Mutating a minibinder against a Rhizobium class I SAM-dependent methyltransferase

Target methyltransferase, possibly a single domain: MIDLLAASERAKYERMWALPEYRVWSPGEDSAEEAMSIFGTSSVIDFGCGEGRALDKFLGAGMETVGIDLVRLREEGVIEACLWDLPVELDIAAWGFCADVMEHIPTDKVDAVLSNIAGKVRLGCYFRISTEPDGMGALIGERLHLTVRDAIWWGKRVQEHFARVAVVPHGGHCIILASK

Starting binder, 75 residues: MTKKEKKERKKEIKKAKRILARVLFLLLKASADGEITNEELKELADQVKEVVEELDEAEKEDDDDDDFAPIYIYI

Computed backbone of the complex, before any changes:
Amino acid sequence: MIDLLAASERAKYERMWALPEYRVWSPGEDSAEEAMSIFGTSSVIDFGCGEGRALDKFLGAGMETVGIDLVRLREEGVIEACLWDLPVELDIAAWGFCADVMEHIPTDKVDAVLSNIAGKVRLGCYFRISTEPDGMGALIGERLHLTVRDAIWWGKRVQEHFARVAVVPHGGHCIILASK
Amino acid sequence: MTKKEKKERKKEIKKAKRILARVLFLLLKASADGEITNEELKELADQVKEVVEELDEAEKEDDDDDDFAPIYIYI
């Protein structure tokens, strides 16, 4: 069966990643540093890893890690997969890291993605989630942030899949640490 | 307080809230690792939340409350 939504989203991000403007800056690097200070040297899955800038930080700290992305931008350490349809054989890690990803998920797939993430982590997951519309999609005439919701909305959705959730809003995004 | 002093106080409150958020994250980790009980986590998290609320009240007293939202905890 062809997942037309996943195919459409993959084509959209293939176009975005072809644009140098989309590759200039990643806020996920700062979040990776904060997450490592919490995770220690445990294993981590980077859900929506993009170019792998957070992966490089995890690897540099000696962590066991793998990246997941709909568009595979590097040959090593990345599994090409849709987050609402993760491969069964993906090994469980101690922690998940999911920065600047959840707002890109179609709203009706958010719970499936959160459920899949919870099923692939033993301890918990660190999320960075934008609460604002994107600007970069205009370069190709598309919307990138498909789920624009506030920190309370995100916290409640995450709480449906994790036993303990701490939500720290910032202007324009929130940081969520969820644990089992 | 001068305008400069209010801006510096607001900056220090924001820094304190970031430290408290990190403490909260470390408490969640400790609970997940089994190093503290869920009851201990709830008690400590309540203390962190209470300090954040006091910082929020201090910030509003200076009429500059837009930069911080409450921390939300679901346990």
């Amino acid at each position: 069966m062809i997942d037309l939504l996943a195919a459409s989203e993959r084509a959209k991000y293939e176009r975005m990643w072809a644009l140098p403007e989309y590759r200039v800056w990643s806020p996920g690097e700062d979040s990776a540093e904060e997450a490592m200070s919490i995770f220690g040297t445990s294993s981590v899955i980077d859900f929506g890893c993009g170019e792998g800038r957070a992966l490089d930080k995890f690897l540099g700290a000696g962590m066991e890690t793998v990246g997941i992305d709909l568009v595979r931008l590097r040959e090593e350490g990345v599994i090409e997969a849709c987050l609402w349809d993760l491969p069964v054989e993906l090994d469980i890690a101690a922690w998940g890291f999911c920065a600047d990803v959840m707002e890109h998920i179609p709203t009706d797939k958010v719970d499936a993605v959160l459920s899949n993430i919870a099923g692939k982590v033993r301890l918990g997951c660190y999320f960075r989630i934008s609460t604002e519309p994107d600007g970069m999609g205009a370069l190709i005439g598309e919307r990138l942030h498909l789920t624009v919701r506030d920190a309370i909305w995100w916290g409640k959705r995450v709480q449906e899949h994790f036993a303990r959730v701490a939500v720290v809003p910032h202007g324009g995004h929130c940081i969520i640490l969820a644990s089992k | 307080m001068t305008k400069k002093e209010k801006k510096e106080r607001k900056k220090e409150i924001k820094k304190a809230k970031r430290i408290l958020a990190r403490v909260l994250f470390l408490l969640l980790k400790a609970s997940a690792d089994g190093e503290i009980t869920n009851e201990e986590l709830k008690e400590l998290a309540d203390q962190v939340k209470e300090v954040v609320e006091e910082l929020d009240e201090a910030e509003k007293e200076d009429d500059d409350d837009d930069d911080f939202a409450p921390i939300y905890i679901y346990i």

The site spans a target strand (Ala163 to His170), neighbouring strand residues including Trp95, Ile175 and Leu177, and helical surfaces around Ile38 and Ile152. The binder lays its first helix across this patch, while its Tyr72 and Tyr74 form backbone hydrogen bonds with target Val167 and Val165. All structures and binding outcomes here come from computation, not experiment. Each mutant is compared with the parent, the best design so far, and mutations always refer to the binder.

Mutant 1. p.Phe25Ser + p.Ala69Gly + p.Tyr74Arg. Helix residue Phe25 sits among target Ile38, Ala166, Val168, Ile175 and Leu177. Loop residue Ala69 touches target Pro169, and strand residue Tyr74 covers target Gly155, Gln159, Val165 and Val167. The predicted verdict is strongly detrimental. No reliable binding pose emerges, plausibly because two aromatic rings give way to polar side chains.

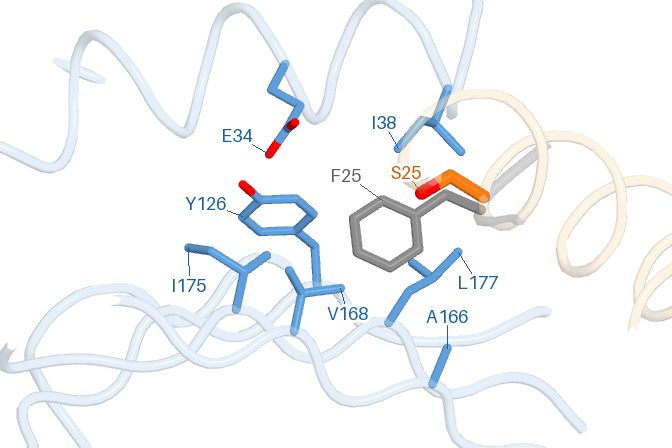
p.Phe25Ser overlaid on the parent's pose near target Ile38, Val168 and Leu177, with the old side chain gray, the new one orange and target residues blue. Dashes in these pictures mark polar contacts in a single prediction; some don't hold up in repeat predictions, and the text doesn't count them.

Mutant 2. p.Leu24His + p.Ala32Ile. In the first helix, Leu24 contacts target Ala166 and Ala32 contacts target Leu123. This mutant is predicted to bind far worse. Its placement is uncertain, so contacts cannot say whether histidine's polarity or isoleucine's bulk is responsible.

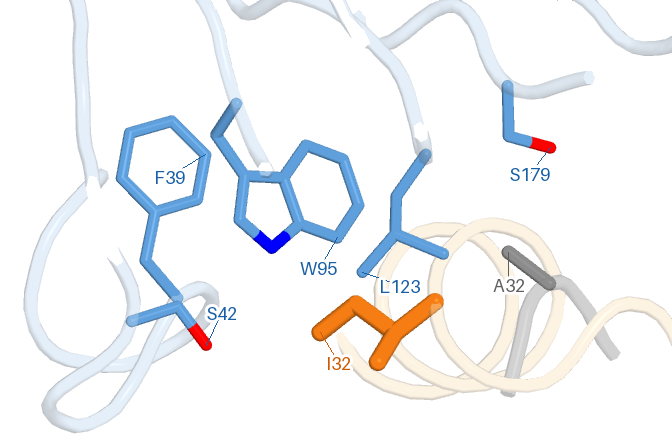
p.Ala32Ile overlaid on the parent's pose, with target Trp95, Leu123 and Ser179.

Mutant 3. p.Phe25Glu + p.Ser31Asp + p.Ala69Met. Phe25 occupies the hydrophobic patch, Ser31 hydrogen-bonds to target Arg164, and Ala69 meets target Pro169. Relative to the parent, the modelled interaction is much weaker. The binder finds no convincing position. Burying a carboxylate at position 25 is a likely cost, though it is not tested alone.

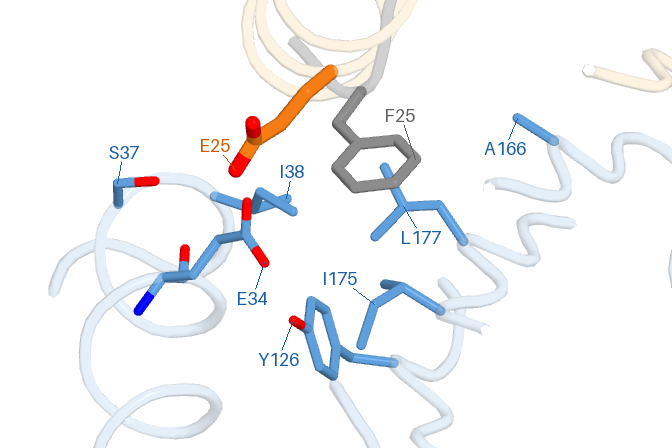
p.Phe25Glu with target Ile38, Ile175 and Leu177.

Mutant 4. p.Leu26Lys + p.Ala32Tyr. Leu26 rests against target Ile38, and Ala32 against the target loop at Leu123. The computed verdict is heavily detrimental. No dependable complex results. Lysine may suit the nonpolar contact poorly, and tyrosine may be too large for position 32.

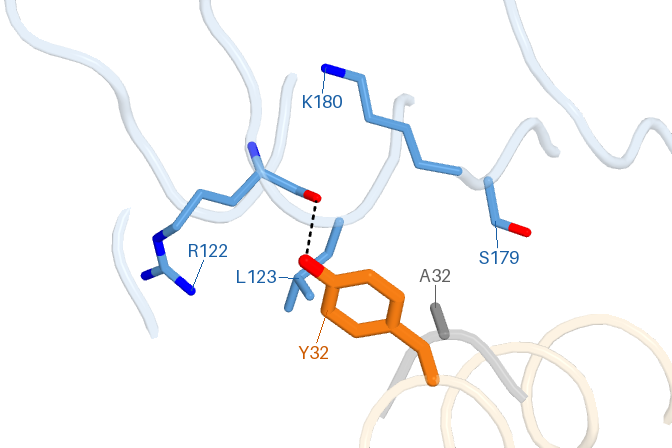
p.Ala32Tyr with target Arg122, Leu123, Ser179 and Lys180.

Mutant 5. p.Ala21Val + p.Lys29Gln + p.Asn38Gln. Ala21 touches target Val168, Lys29 lies along target Ile38 and Trp95, and the binder's second-helix Asn38 hydrogen-bonds to target Arg164. The mutant is expected to bind much worse. Val21 additionally reaches target Leu177 and Gln38 keeps the hydrogen bond, but Gln29 only grazes target Ile38 and Phe39. Leu24 loses target Ala166, and Phe25 loses target Val168 and Ile175, suggesting that the branched valine crowds its neighbours.

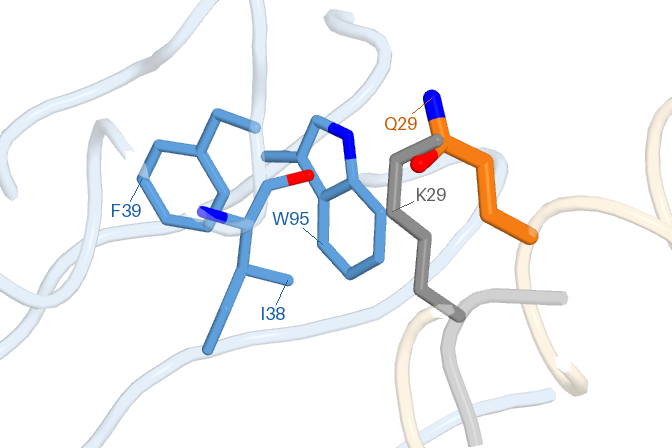
p.Lys29Gln with target Ile38, Phe39 and Trp95.

Mutant 6. p.Phe25Leu + p.Ala32Asp. Phe25 bridges target Ile38 and the strands, while Ala32 touches target Leu123. Against the parent, the predicted interaction is far weaker. The pose is unresolved. Leucine may underfill the ring's space, and aspartate brings charge to a largely nonpolar spot.

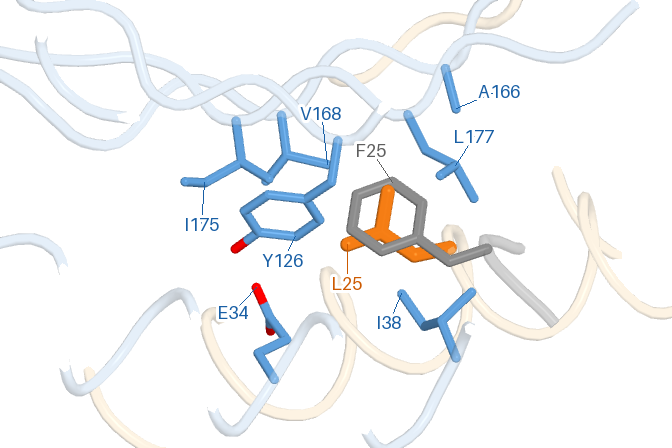
p.Phe25Leu with target Ile38, Ala166, Val168 and Leu177.

Mutant 7. p.Leu26Phe + p.Tyr72Ile + p.Tyr74Leu. Leu26 contacts target Ile38; Tyr72 covers target Ile152, Val167 and Pro169; Tyr74 lies between the target's strand and its helix at Gly155. The modelled verdict is detrimental. Both backbone hydrogen bonds survive, but Ile72 loses target Pro169, Leu74 trades target Val167 for Lys156, and Phe26 moves to target Ser37. Aliphatic side chains may cover this surface less well than flat rings.

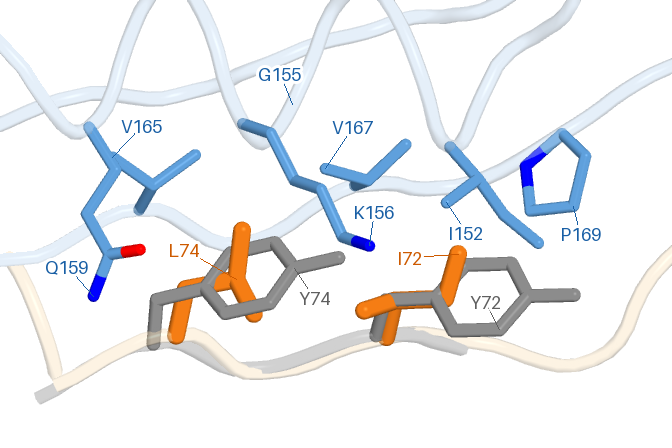
p.Tyr72Ile + p.Tyr74Leu with target Ile152, Lys156, Val167 and Pro169.

Mutant 8. p.Ala32Ile + p.Ile75Val. Ala32 meets target Leu123, and terminal Ile75 only brushes target Ala163 and Arg164. The mutant is predicted to bind about equally, so the parent stays. Ile32 contacts target Ser179, and Val75 remains peripheral. Ile73 gains target Ala166, while Leu26 loses target Ile38 and Tyr72 loses target Pro169. Isoleucine seems tolerated at 32, making p.Leu24His the likelier problem in mutant 2.

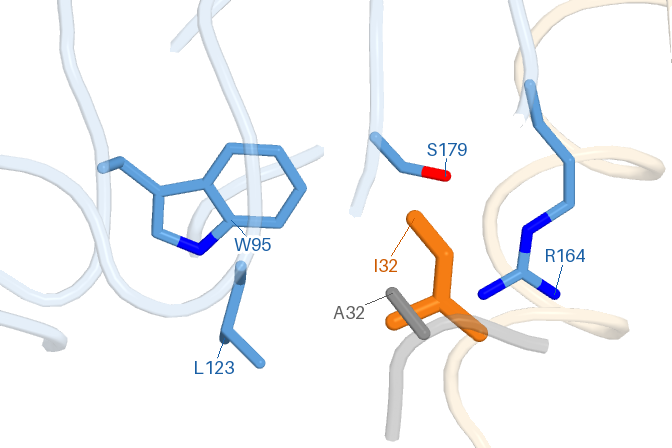
p.Ala32Ile with target Trp95, Leu123, Arg164 and Ser179.

Mutant 9. p.Ala32Val + p.Ile71Lys + p.Tyr72His. Ala32 touches target Leu123, Ile71 target Val168, and Tyr72 pairs with target Val167. Compared with the parent, the computed interaction is weaker. The pose shifts, with Val32 against target Trp95 and neither Lys71 nor His72 holding a lasting contact. Binder Arg22 swaps its hydrogen bond to target Ser37 for a salt bridge with target Glu34, and Leu24 and Leu26 lose their packing. The polar replacements probably loosen this end of the binder's strand.

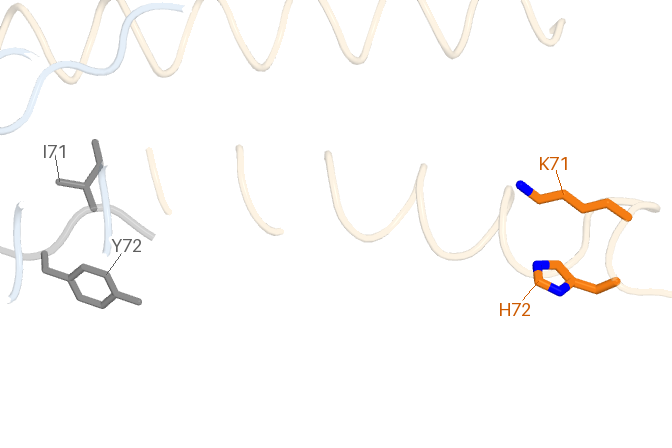
p.Ile71Lys + p.Tyr72His, with the parent overlaid on the mutant's pose.

Mutant 10. p.Leu26Glu + p.Leu28Ala + p.Lys29Glu. Leu26 and Lys29 share target Ile38, Lys29 also meets target Trp95, and Leu28 spans target Arg164 to Ala166 and Leu177. The predicted verdict is severely detrimental. No trustworthy pose is found, perhaps because alanine and the glutamates strip much of the helix's nonpolar face.

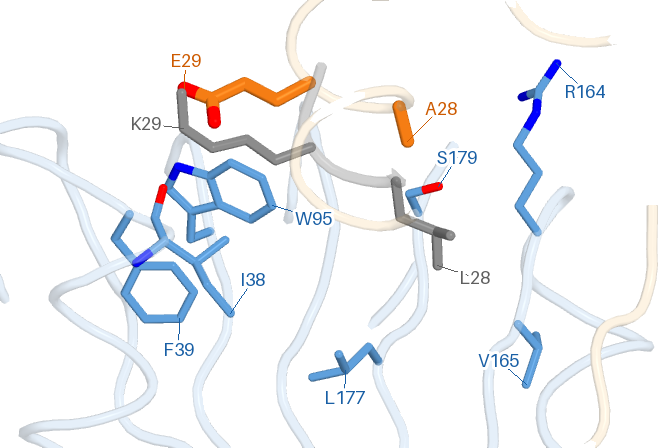
p.Leu28Ala + p.Lys29Glu with target Ile38, Trp95, Arg164 and Leu177.

Mutant 11. p.Leu24Met + p.Pro70Thr + p.Ile71Ser. Leu24 sits on target Ala166 and Ile71 on target Val168, while Pro70 skims target Val167 and Pro169. The mutant is expected to bind far worse. All the new side chains make only glancing contact, and Leu26 loses target Ile38. Serine is probably too small and polar to replace isoleucine, and flexible methionine may seat less firmly than leucine.

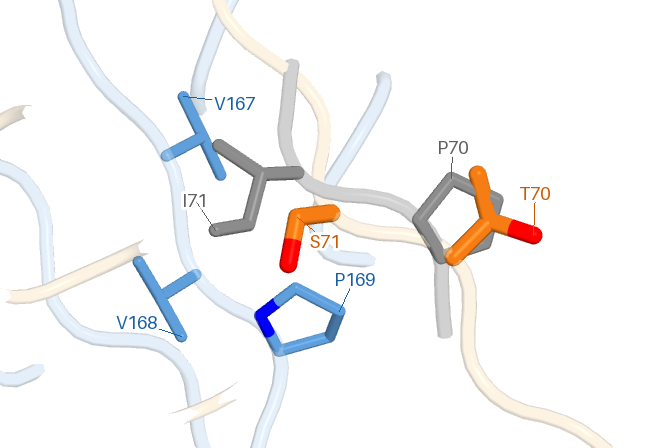
p.Pro70Thr + p.Ile71Ser with target Val167, Val168 and Pro169.

Mutant 12. p.Ala69Tyr + p.Ile73Thr. Ala69 contacts only target Pro169, and strand residue Ile73 grazes target Val165. Relative to the parent, the predicted interaction is stronger, and this mutant becomes the parent. Tyr69 extends over target Pro169, His170 and Gly171, Thr73 settles on target Ala166, and Tyr74 gains target Lys156. Wider coverage by the ring, a better-seated strand, or both could explain the gain.

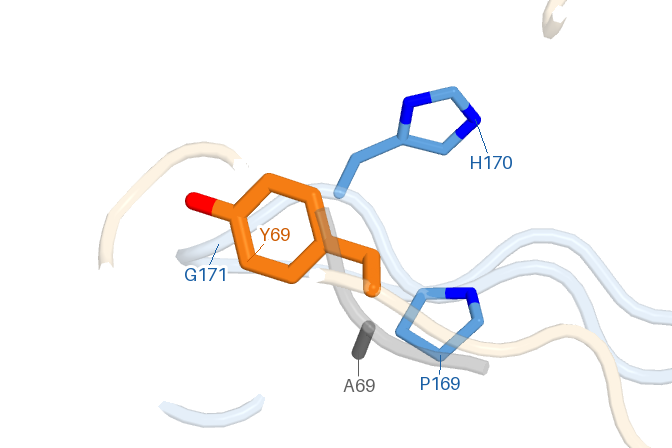
p.Ala69Tyr with target Pro169, His170 and Gly171.

Mutant 13. p.Phe25Tyr + p.Tyr74Ala. Phe25 fills the hydrophobic patch, and Tyr74 now covers target Gly155, Lys156, Gln159 and Val165. The computed verdict is strongly detrimental. The binder cannot be placed reliably. A hydroxyl may be costly to bury at 25, while alanine at 74 removes a broad packing surface.

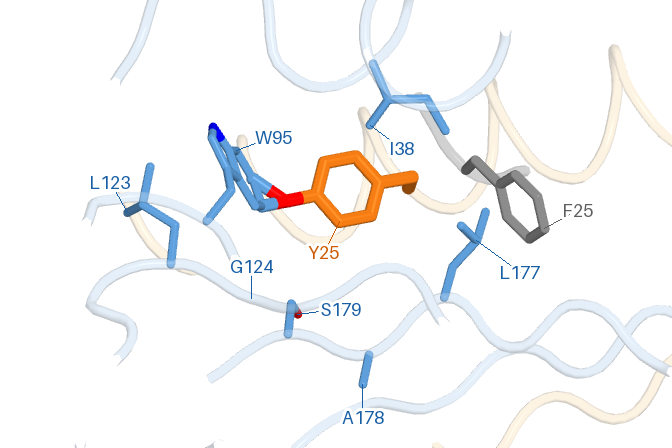
p.Phe25Tyr with target Ile38, Trp95, Leu123 and Leu177.

Mutant 14. p.Lys29Arg + p.Ala32Asn. In this parent, Lys29 lies against target Ile38, Phe39 and Trp95, and Ala32 just brushes target Leu123 and Ser179. The mutant is predicted to bind much worse. Arg29 keeps target Trp95 and hydrogen-bonds to the backbone of target Ile38, while Asn32 makes only faint contacts. The new bond may not repay the lost packing and an amide near nonpolar residues.

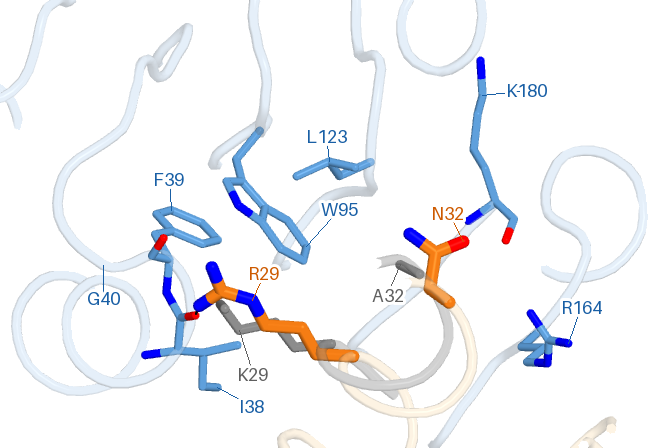
p.Lys29Arg + p.Ala32Asn with target Ile38, Phe39, Trp95 and Leu123.

Mutant 15. p.Ala32Val + p.Asp63Gly + p.Pro70Gly. Ala32 lightly touches target Leu123 and Ser179. In the loop, Asp63 has no persistent target contact and Pro70 skims target Val167 and Pro169. Against the parent, the modelled interaction is stronger, and the mutations are kept. Val32 nestles against target Trp95 and Leu123, while Gly63 stays free and Gly70 grazes target Pro169. Leu26 loses target Ile38, and Leu28 loses target Val165 and Ala166. Valine plausibly fills its niche better, and the glycines may relax the loop. Their shares are unresolved, and valine also appears in the unfavorable mutant 9.

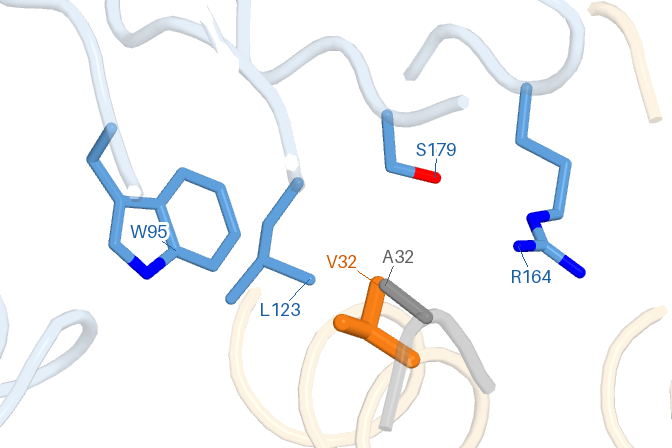
p.Ala32Val with target Trp95, Leu123, Arg164 and Ser179.

The best design overall is mutant 15: MTKKEKKERKKEIKKAKRILARVLFLLLKASVDGEITNEELKELADQVKEVVEELDEAEKEDGDDDDFYGIYTYI

It carries p.Ala32Val + p.Asp63Gly + p.Ala69Tyr + p.Pro70Gly + p.Ile73Thr and is predicted to bind far better than the starting binder, with a confidently modelled interface.

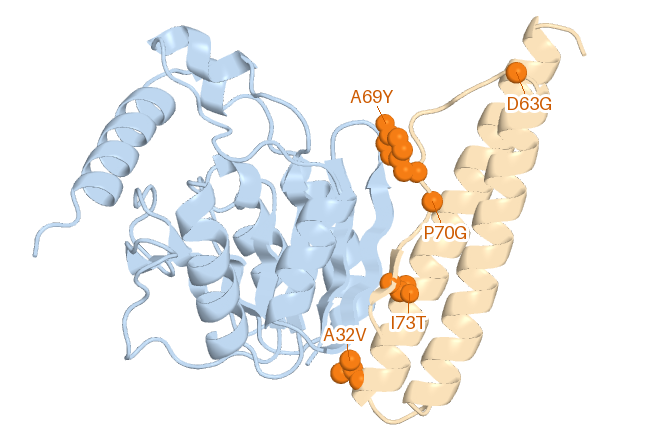
The whole final complex, with the target pale blue, the binder pale orange and side chains that differ from the start as orange spheres.

For this target, the predictions favor a nonpolar helix face beside a paired strand, although every mutant combines changes, so individual preferences are inferred. The helix centres on Phe25, amid target Ile38, Ala166, Val168, Ile175 and Leu177; every mutant replacing it loses a reliable pose. Around it, the models favor a small Ala21, leucines at 24 and 28, Lys29 along target Trp95, and a modest hydrophobic residue such as valine at 32. Binder Arg22 and Ser31 add hydrogen bonds to target Ser37 and Arg164.

On the strand, the predictions favor tyrosines at 72 and 74, backbone-paired with target Val167 and Val165, with Thr73 between them. Tyr69 arrives with a predicted gain, but is not among the final model's main contacts, where binder Asp67 meets target Gly171. The changes to avoid, by these predictions, are charged, polar or aromatic residues at 32, polar replacements at 24, 25 or 71, acidic residues on the helix's contact face, and loss of the strand's tyrosine rings.